Interviewer: A tyrosine sits on a strand in the middle of this site on elongation factor Tu from Variovorax sp., and our binder is a nanobody.

The target sequence is: MLTTLTTDTVVPDIVVELRLLPTSRGGRMSPIRRGEYRAVFGVEGQYFSCRLFVSMPDGMAPGEVAHFGVQFLVPQVALPFFGVGTRFTLWDHRTIGRGVVLGVPGR

The starting nanobody is: DVQLVESGGGSVQAGGSLRLSCAASGKSLSDYAMGWFRQAPGKEREGVAAGSSLVGRTYYADSVKGRFTVSLDNAENTVYLQMNSLKPEDTALYYCAAGGVFSGREPIEEYYAYWGQGTQVTVSS

Backbone model:
Amino acid sequence: MLTTLTTDTVVPDIVVELRLLPTSRGGRMSPIRRGEYRAVFGVEGQYFSCRLFVSMPDGMAPGEVAHFGVQFLVPQVALPFFGVGTRFTLWDHRTIGRGVVLGVPGR
Amino acid sequence: DVQLVESGGGSVQAGGSLRLSCAASGKSLSDYAMGWFRQAPGKEREGVAAGSSLVGRTYYADSVKGRFTVSLDNAENTVYLQMNSLKPEDTALYYCAAGGVFSGREPIEEYYAYWGQGTQVTVSS
């Protein structure tokens, strides 16, 4: 069933493609649950807190790829580190995924 | 926005202990990288401790390592700095700060967007 989302008037700070590592490659043991996900993106040893929304009913499973609008907790500090094409890691005490910035719509 | 209020400062004899509190309103502190900075008279402000529960790591400056401990009380939305074995050189105005970046190294002021007004700690010999 396609989940109908209420249109959010807030423009995301960046748009990304995110790939979760498979469990066999050190990824999560279970899906990221549907809903708001408090994420940490790593770039060159620095860790940037952000949020994204998992709209898939079954969550986002290890090994899956998806696109997200992302809002940083402190975008004025984070945005200089995230340009189109920037590669980053998804962190939860270790790398559990990787991604790339597809767009910076608020520019 | 996040508003931060420090408390718990005061005067103690060398070797004593104090616990500083940093209470937040508006947003949950567990989402932020939290830092403690201090500024002694005539000196530049320096980062002494930092932590991020989302990253799962903490940092302490060498001058305070083993004596200071950062902790977070999610229920009270309050970060603490436990300061033990205090020395006169720990005398300073102590600031709590919140940011969206954790580096695992000395806290960089530019990474912290929200700041408290500070609480004075005075350690007499």

How do they meet?

Designer: The nanobody's CDR3 pairs with the target's backbone at that tyrosine, Y47, and at S49. CDR2 covers the target's V40 and W91, while CDR1 faces R38 and L73. Numbering runs sequentially along each chain. Every structure and binding outcome here is a prediction, with no measured affinity behind it.

Interviewer: Mutations are always in the binder, and each variant is compared with the parent sequence, the best so far. Is S to E at position 53 likely to strengthen binding?

Designer: Yes, likely, and it is carried forward. In CDR2, S53 only grazes the target's H93, whereas E53 and its neighbour L54 both make backbone hydrogen bonds with it. The benefit may come from how the loop sits rather than from the new charge.

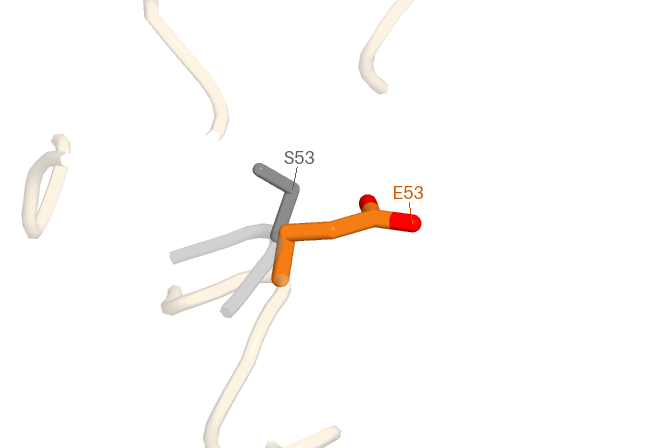
S to E at position 53, with the old side chain gray and the new one orange; target residues, blue in these close-ups, are too distant to appear. The close-ups each come from a single predicted structure, whose polar contacts are dashed; only those that persist from model to model count as bonds in the text.

Interviewer: How does R to I at position 57 compare with the parent sequence?

Designer: It probably matches it, so R57 stays. This CDR2 arginine hydrogen-bonds to the target's Y47 and rests against W91, while isoleucine hardly reaches Y47. Those arginine contacts seem to contribute little.

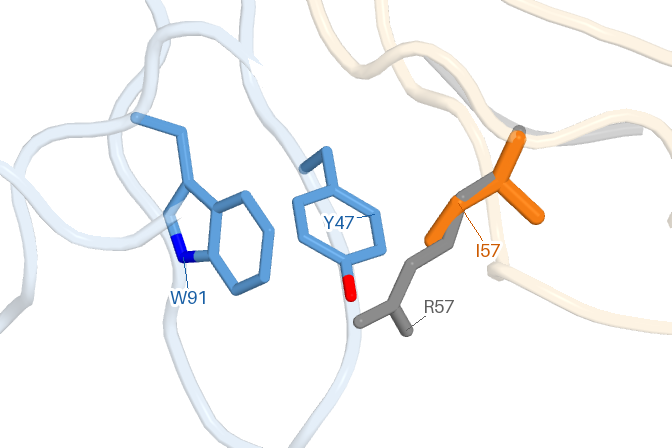
R to I at position 57, beside the target's Y47 and W91.

Interviewer: Is F to H at position 102 favourable or unfavourable?

Designer: Favourable in the prediction, and it joins the parent sequence. Both rings lie against the target's Y47, with the same backbone pairing. Elsewhere, the binder's Y32 gains contact with V74, V101 with Q46, and R105 with the backbone of E44, though the H93 bonds disappear. A smaller, more polar ring may let CDR3 settle differently.

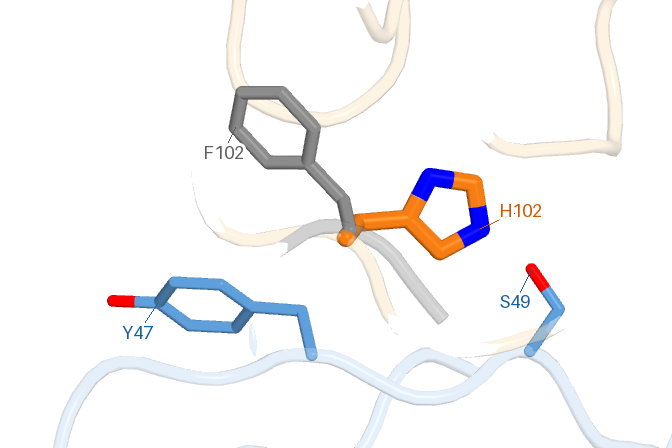
F to H at position 102, with the target's Y47 and S49.

Interviewer: What is the expected effect of G to F at position 99 with R to N at position 105?

Designer: It is expected to diminish binding greatly, and both are dropped. In the parent's CDR3, G99 skims the target's V74 and R105 bonds to the E44 backbone. The variant has no reliable predicted placement. A ring may not fit where glycine was, but either mutation could be responsible.

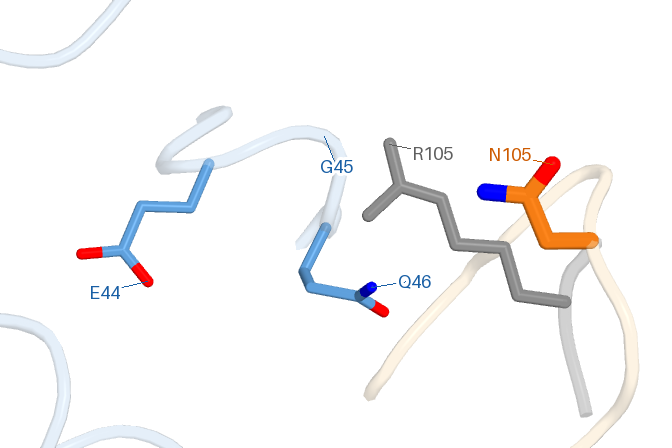
R to N at position 105, near the target's E44, G45 and Q46.

Interviewer: Does H to M at position 102 with R to Y at position 105 reduce binding?

Designer: Yes, it is predicted to, so the parent sequence stands. Methionine keeps the backbone bond to the target's Y47 but loses the ring's snug contact. Tyrosine gives up the E44 bond and merely brushes G45 and Q46. New contacts elsewhere apparently do not compensate.

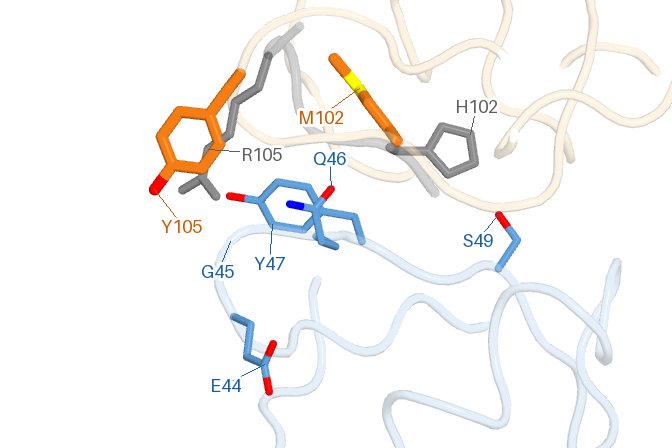
H to M at position 102 and R to Y at position 105, with the target's E44 to Y47 and S49.

Interviewer: Is H to L at position 102 likely to strengthen binding?

Designer: No, it probably weakens it severely, and H102 stays. Histidine lies against the target's Y47, but with leucine no dependable complex emerges. A flat ring may suit that surface better than a branched side chain.

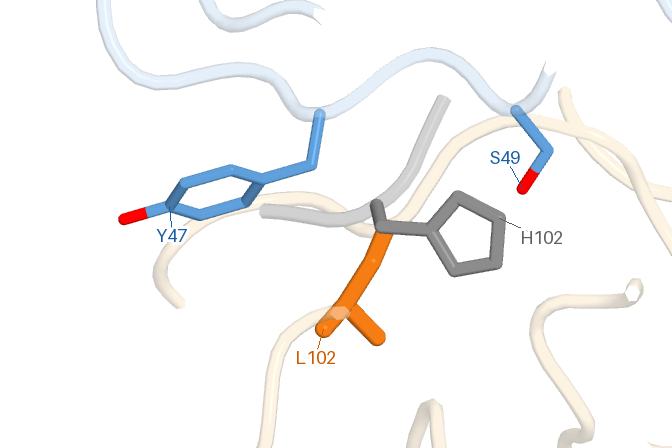
H to L at position 102, by the target's Y47 and S49.

Interviewer: How do you rate R to A at position 105 with Y to D at position 111?

Designer: It probably falls far below the parent sequence and is set aside. The model finds no convincing arrangement. Alanine cannot make arginine's side-chain bonds, and aspartate puts a charge where CDR3's Y111 meets the target's oily F81. Either could be costly.

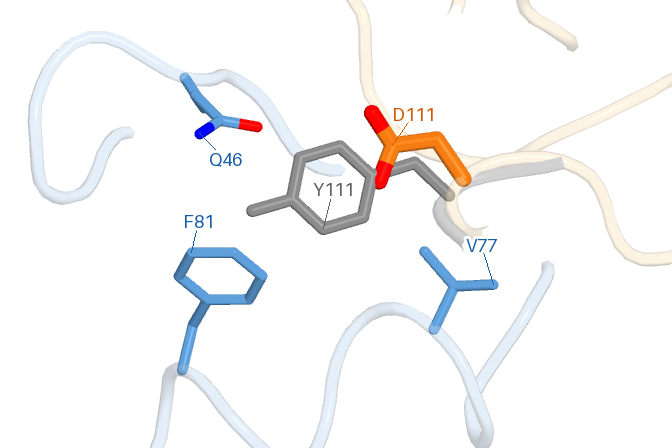
Y to D at position 111, near the target's Q46, V77 and F81.

Interviewer: Is the combination of L to I at position 54, H to L at position 102 and Y to F at position 111 favourable?

Designer: It is predicted to be unfavourable, and is not kept. I54 still touches the target's V40, L102 retains the Y47 contacts, and F111 reaches Q46 and V77 as well as F81. These contacts don't explain the decline, though they show that leucine at 102 can be accommodated in some settings.

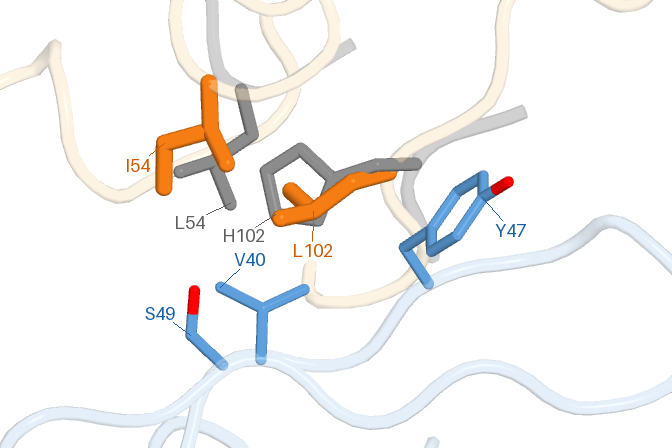
H to L at position 102 and L to I at position 54, with the target's V40, Y47 and S49.

Interviewer: What should we expect from L to I at position 54, H to F at position 102 and Y to P at position 111?

Designer: Weaker predicted binding, so the parent sequence is unchanged. The nanobody shifts, and proline meets the target's V77 instead of F81. F102 holds on to Y47 and I54 adds a backbone bond with H93, but the binder loses its V74 and E44 contacts. No single mutation can be blamed.

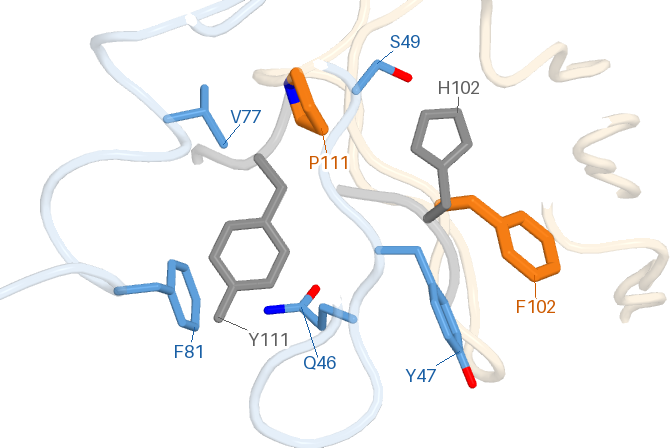
H to F at position 102 and Y to P at position 111, with the target's Q46, Y47, S49, V77 and F81.

Interviewer: Does D to Y at position 31 reduce binding?

Designer: No, it is predicted to increase it, and Y31 is adopted. In CDR1, aspartate forms a salt bridge with the target's R38. Tyrosine instead spreads across R38, A39, S49 and C50, hydrogen-bonding through its own backbone to S49 and also to the backbone of C50. The nanobody repositions, and its H102 gains a bond to S49. This broader fit seems to outweigh losing the salt bridge and the E44 bond.

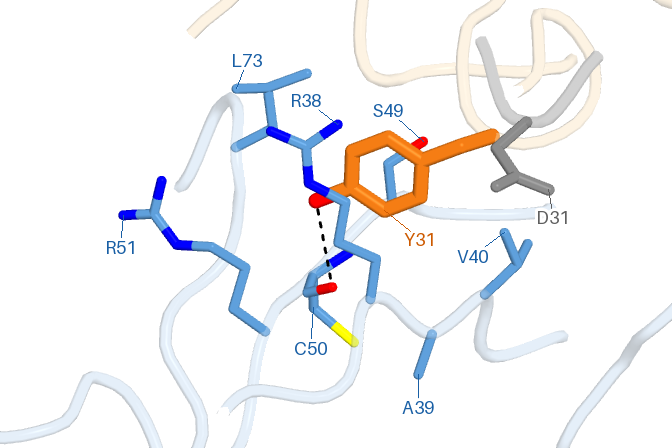
D to Y at position 31, with the old binder overlaid on the new pose, among the target's R38 to V40, S49 to R51 and L73.

Interviewer: Are Y to D at position 31, A to T at position 33 and L to I at position 54 likely to strengthen binding together?

Designer: Yes, likely, and all three are carried forward. D31 recovers the salt bridge to the target's R38 and keeps the backbone bond to S49. Position 33 makes no lasting contact before or after, and I54 stays on V40 while leaving W91. The contacts offer no clear reason for the gain, and it doesn't establish that aspartate beats tyrosine.

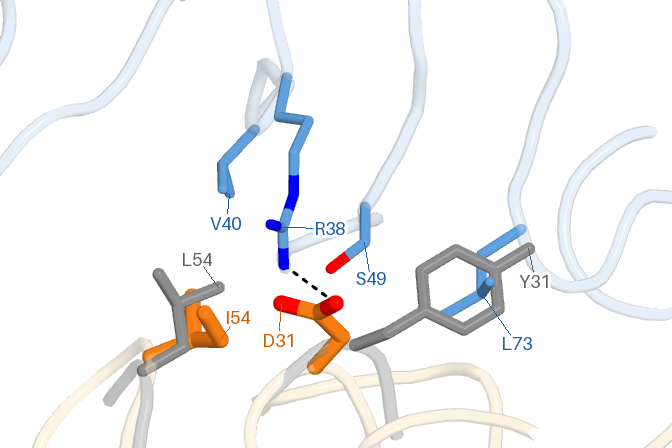
Y to D at position 31 and L to I at position 54, with the old binder overlaid on the new pose, near the target's R38, V40, S49 and L73.

Interviewer: How does I to T at position 54 measure up?

Designer: It probably underperforms the parent sequence by a wide margin, so I54 stays. Isoleucine nestles against the target's V40, whereas the smaller, polar threonine scarcely reaches it. The binder's H102 also loses its side-chain contacts with Y47 and S49, suggesting that this CDR2 position helps seat CDR3.

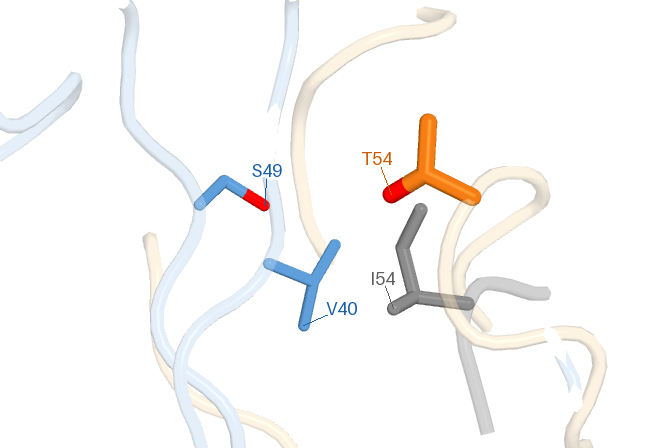
I to T at position 54, beside the target's V40 and S49.

Interviewer: Is I to Y at position 54 favourable or unfavourable?

Designer: Strongly unfavourable in the model, and it is discarded. Where isoleucine fits against the target's V40, tyrosine yields no trustworthy complex. The space may be too tight for its ring.

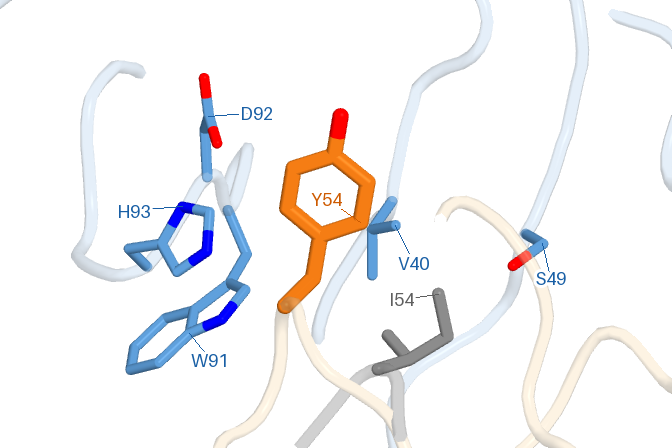
I to Y at position 54, with the target's V40, S49 and W91 to H93.

Interviewer: What is the expected effect of H to F at position 102?

Designer: It is expected to diminish binding, so histidine remains. Phenylalanine preserves the contacts with the target's Y47 but cannot offer a side-chain hydrogen bond to S49, and the binder's D31 loses its S49 bond too. That may be only part of the reason, since histidine was preferred before its S49 bond appeared.

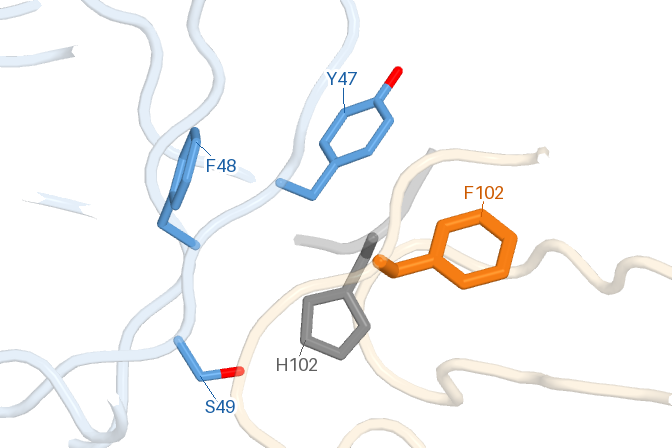
H to F at position 102, along the target's Y47, F48 and S49.

Interviewer: Does I to Q at position 54 reduce binding?

Designer: Yes, sharply in the prediction, and it is not kept. Glutamine still touches the target's V40 and adds a hydrogen bond to S49, but the binder's H102 loses its own S49 bond and its close fit with Y47. As with threonine, a polar group here seems to unsettle CDR3.

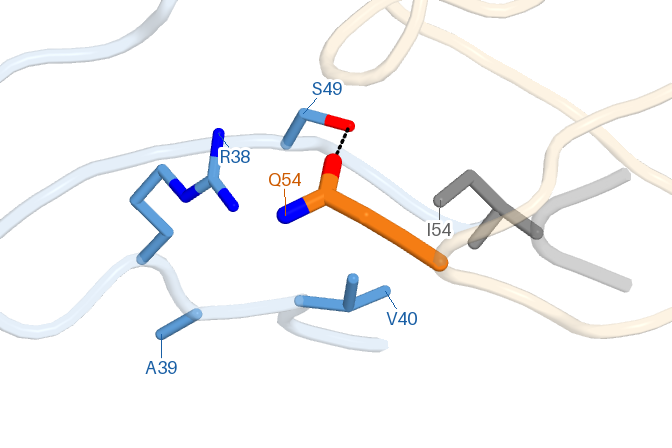
I to Q at position 54, near the target's R38, A39, V40 and S49.

Interviewer: Is S to Y at position 103 likely to strengthen binding?

Designer: No, it probably weakens it greatly, so serine stays. Both residues only graze the target's G45 and Q46, and the contacts leave the drop unexplained.

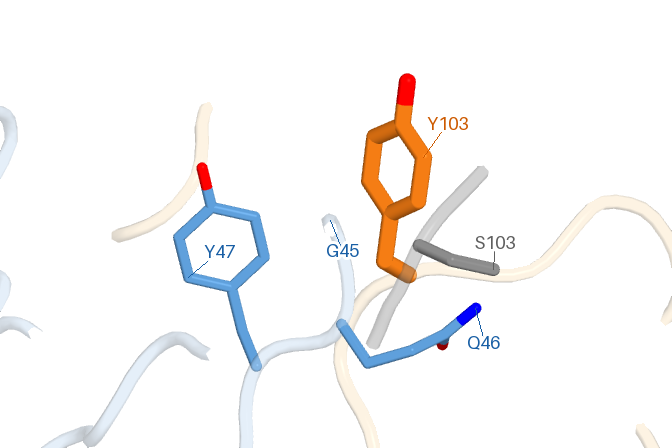
S to Y at position 103, by the target's G45, Q46 and Y47.

Interviewer: How does V to K at position 101 compare?

Designer: It probably underperforms the parent sequence, which keeps V101. This CDR3 valine sits against the target's Q46 and F48. Lysine retains both, hydrogen-bonds to Q46 and reaches F81, but placing a charge beside those phenylalanines may cost more than the new contacts return.

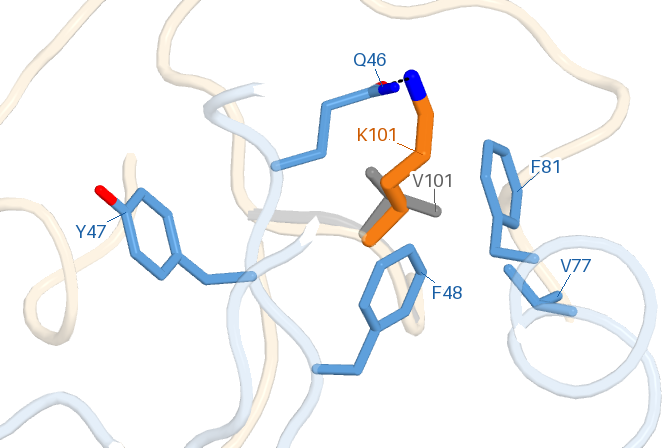
V to K at position 101, among the target's Q46, Y47, F48, V77 and F81.

Interviewer: Is D to Y at position 31 with Y to H at position 111 favourable?

Designer: Favourable, as modelled, and both are kept. Y31 again trades the salt bridge for broad contact with the target's R38, A39, S49 and C50, while the binder's Y32 gains a hydrogen bond to R38. H111 stays against V77 but leaves F81. Tyrosine's earlier gain makes it a plausible contributor, though the two mutations are not separated here.

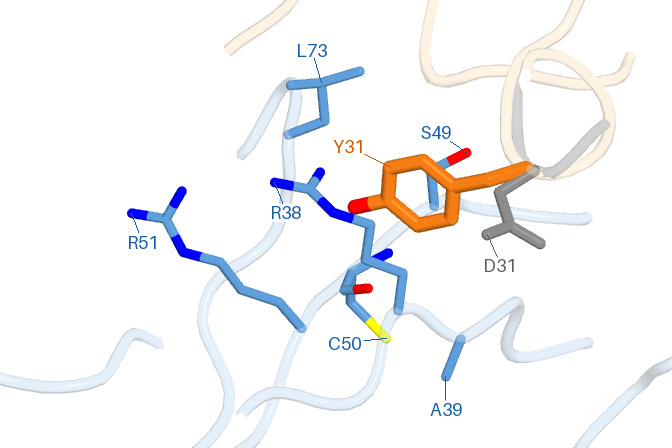
D to Y at position 31, with the old binder overlaid on the new pose, by the target's R38, A39, S49 to R51 and L73.

Interviewer: Where does that leave the design?

Designer: That variant is the best overall, with a confidently modelled interface and far better predicted binding than the start. It carries Y31, T33, E53, I54, H102 and H111.

Its sequence is: DVQLVESGGGSVQAGGSLRLSCAASGKSLSYYTMGWFRQAPGKEREGVAAGSEIVGRTYYADSVKGRFTVSLDNAENTVYLQMNSLKPEDTALYYCAAGGVHSGREPIEEHYAYWGQGTQVTVSS

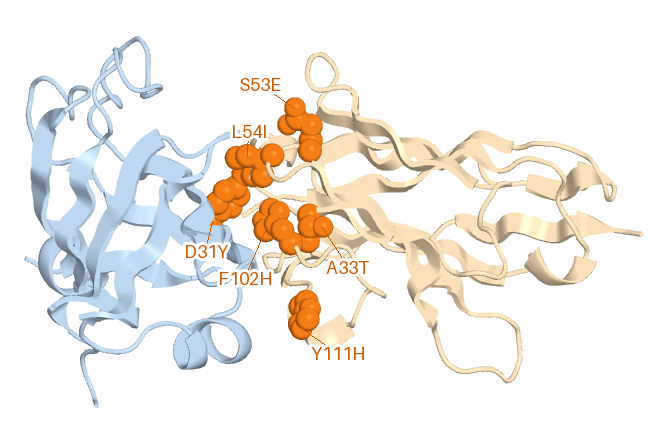
The final complex, with the target pale blue, the binder pale orange and side chains that differ from the start as orange spheres.

Interviewer: What does this target want from a binder?

Designer: The predictions favour CDR3 pairing its backbone with the target's Y47 and S49 through binder positions 102 and 100. At 102 they prefer histidine, a ring that can both lie against Y47 and bond to S49. They favour valine over lysine at 101, beside F48, and a medium-sized hydrophobic side chain at 54, against V40.

At 31, tyrosine is favoured for covering the strands around R38 and C50, although aspartate also features in an improved variant. Glutamate is favoured at 53, near H93, while 57 tolerates isoleucine. Histidine at 111 and threonine at 33 come with gains but have no individual evidence.

The predictions argue against polar or bulky residues at 54, replacing histidine at 102, and tyrosine at 103. Extra contacts alone are a poor guide, especially when they come at the expense of CDR3's fit along Y47 and S49.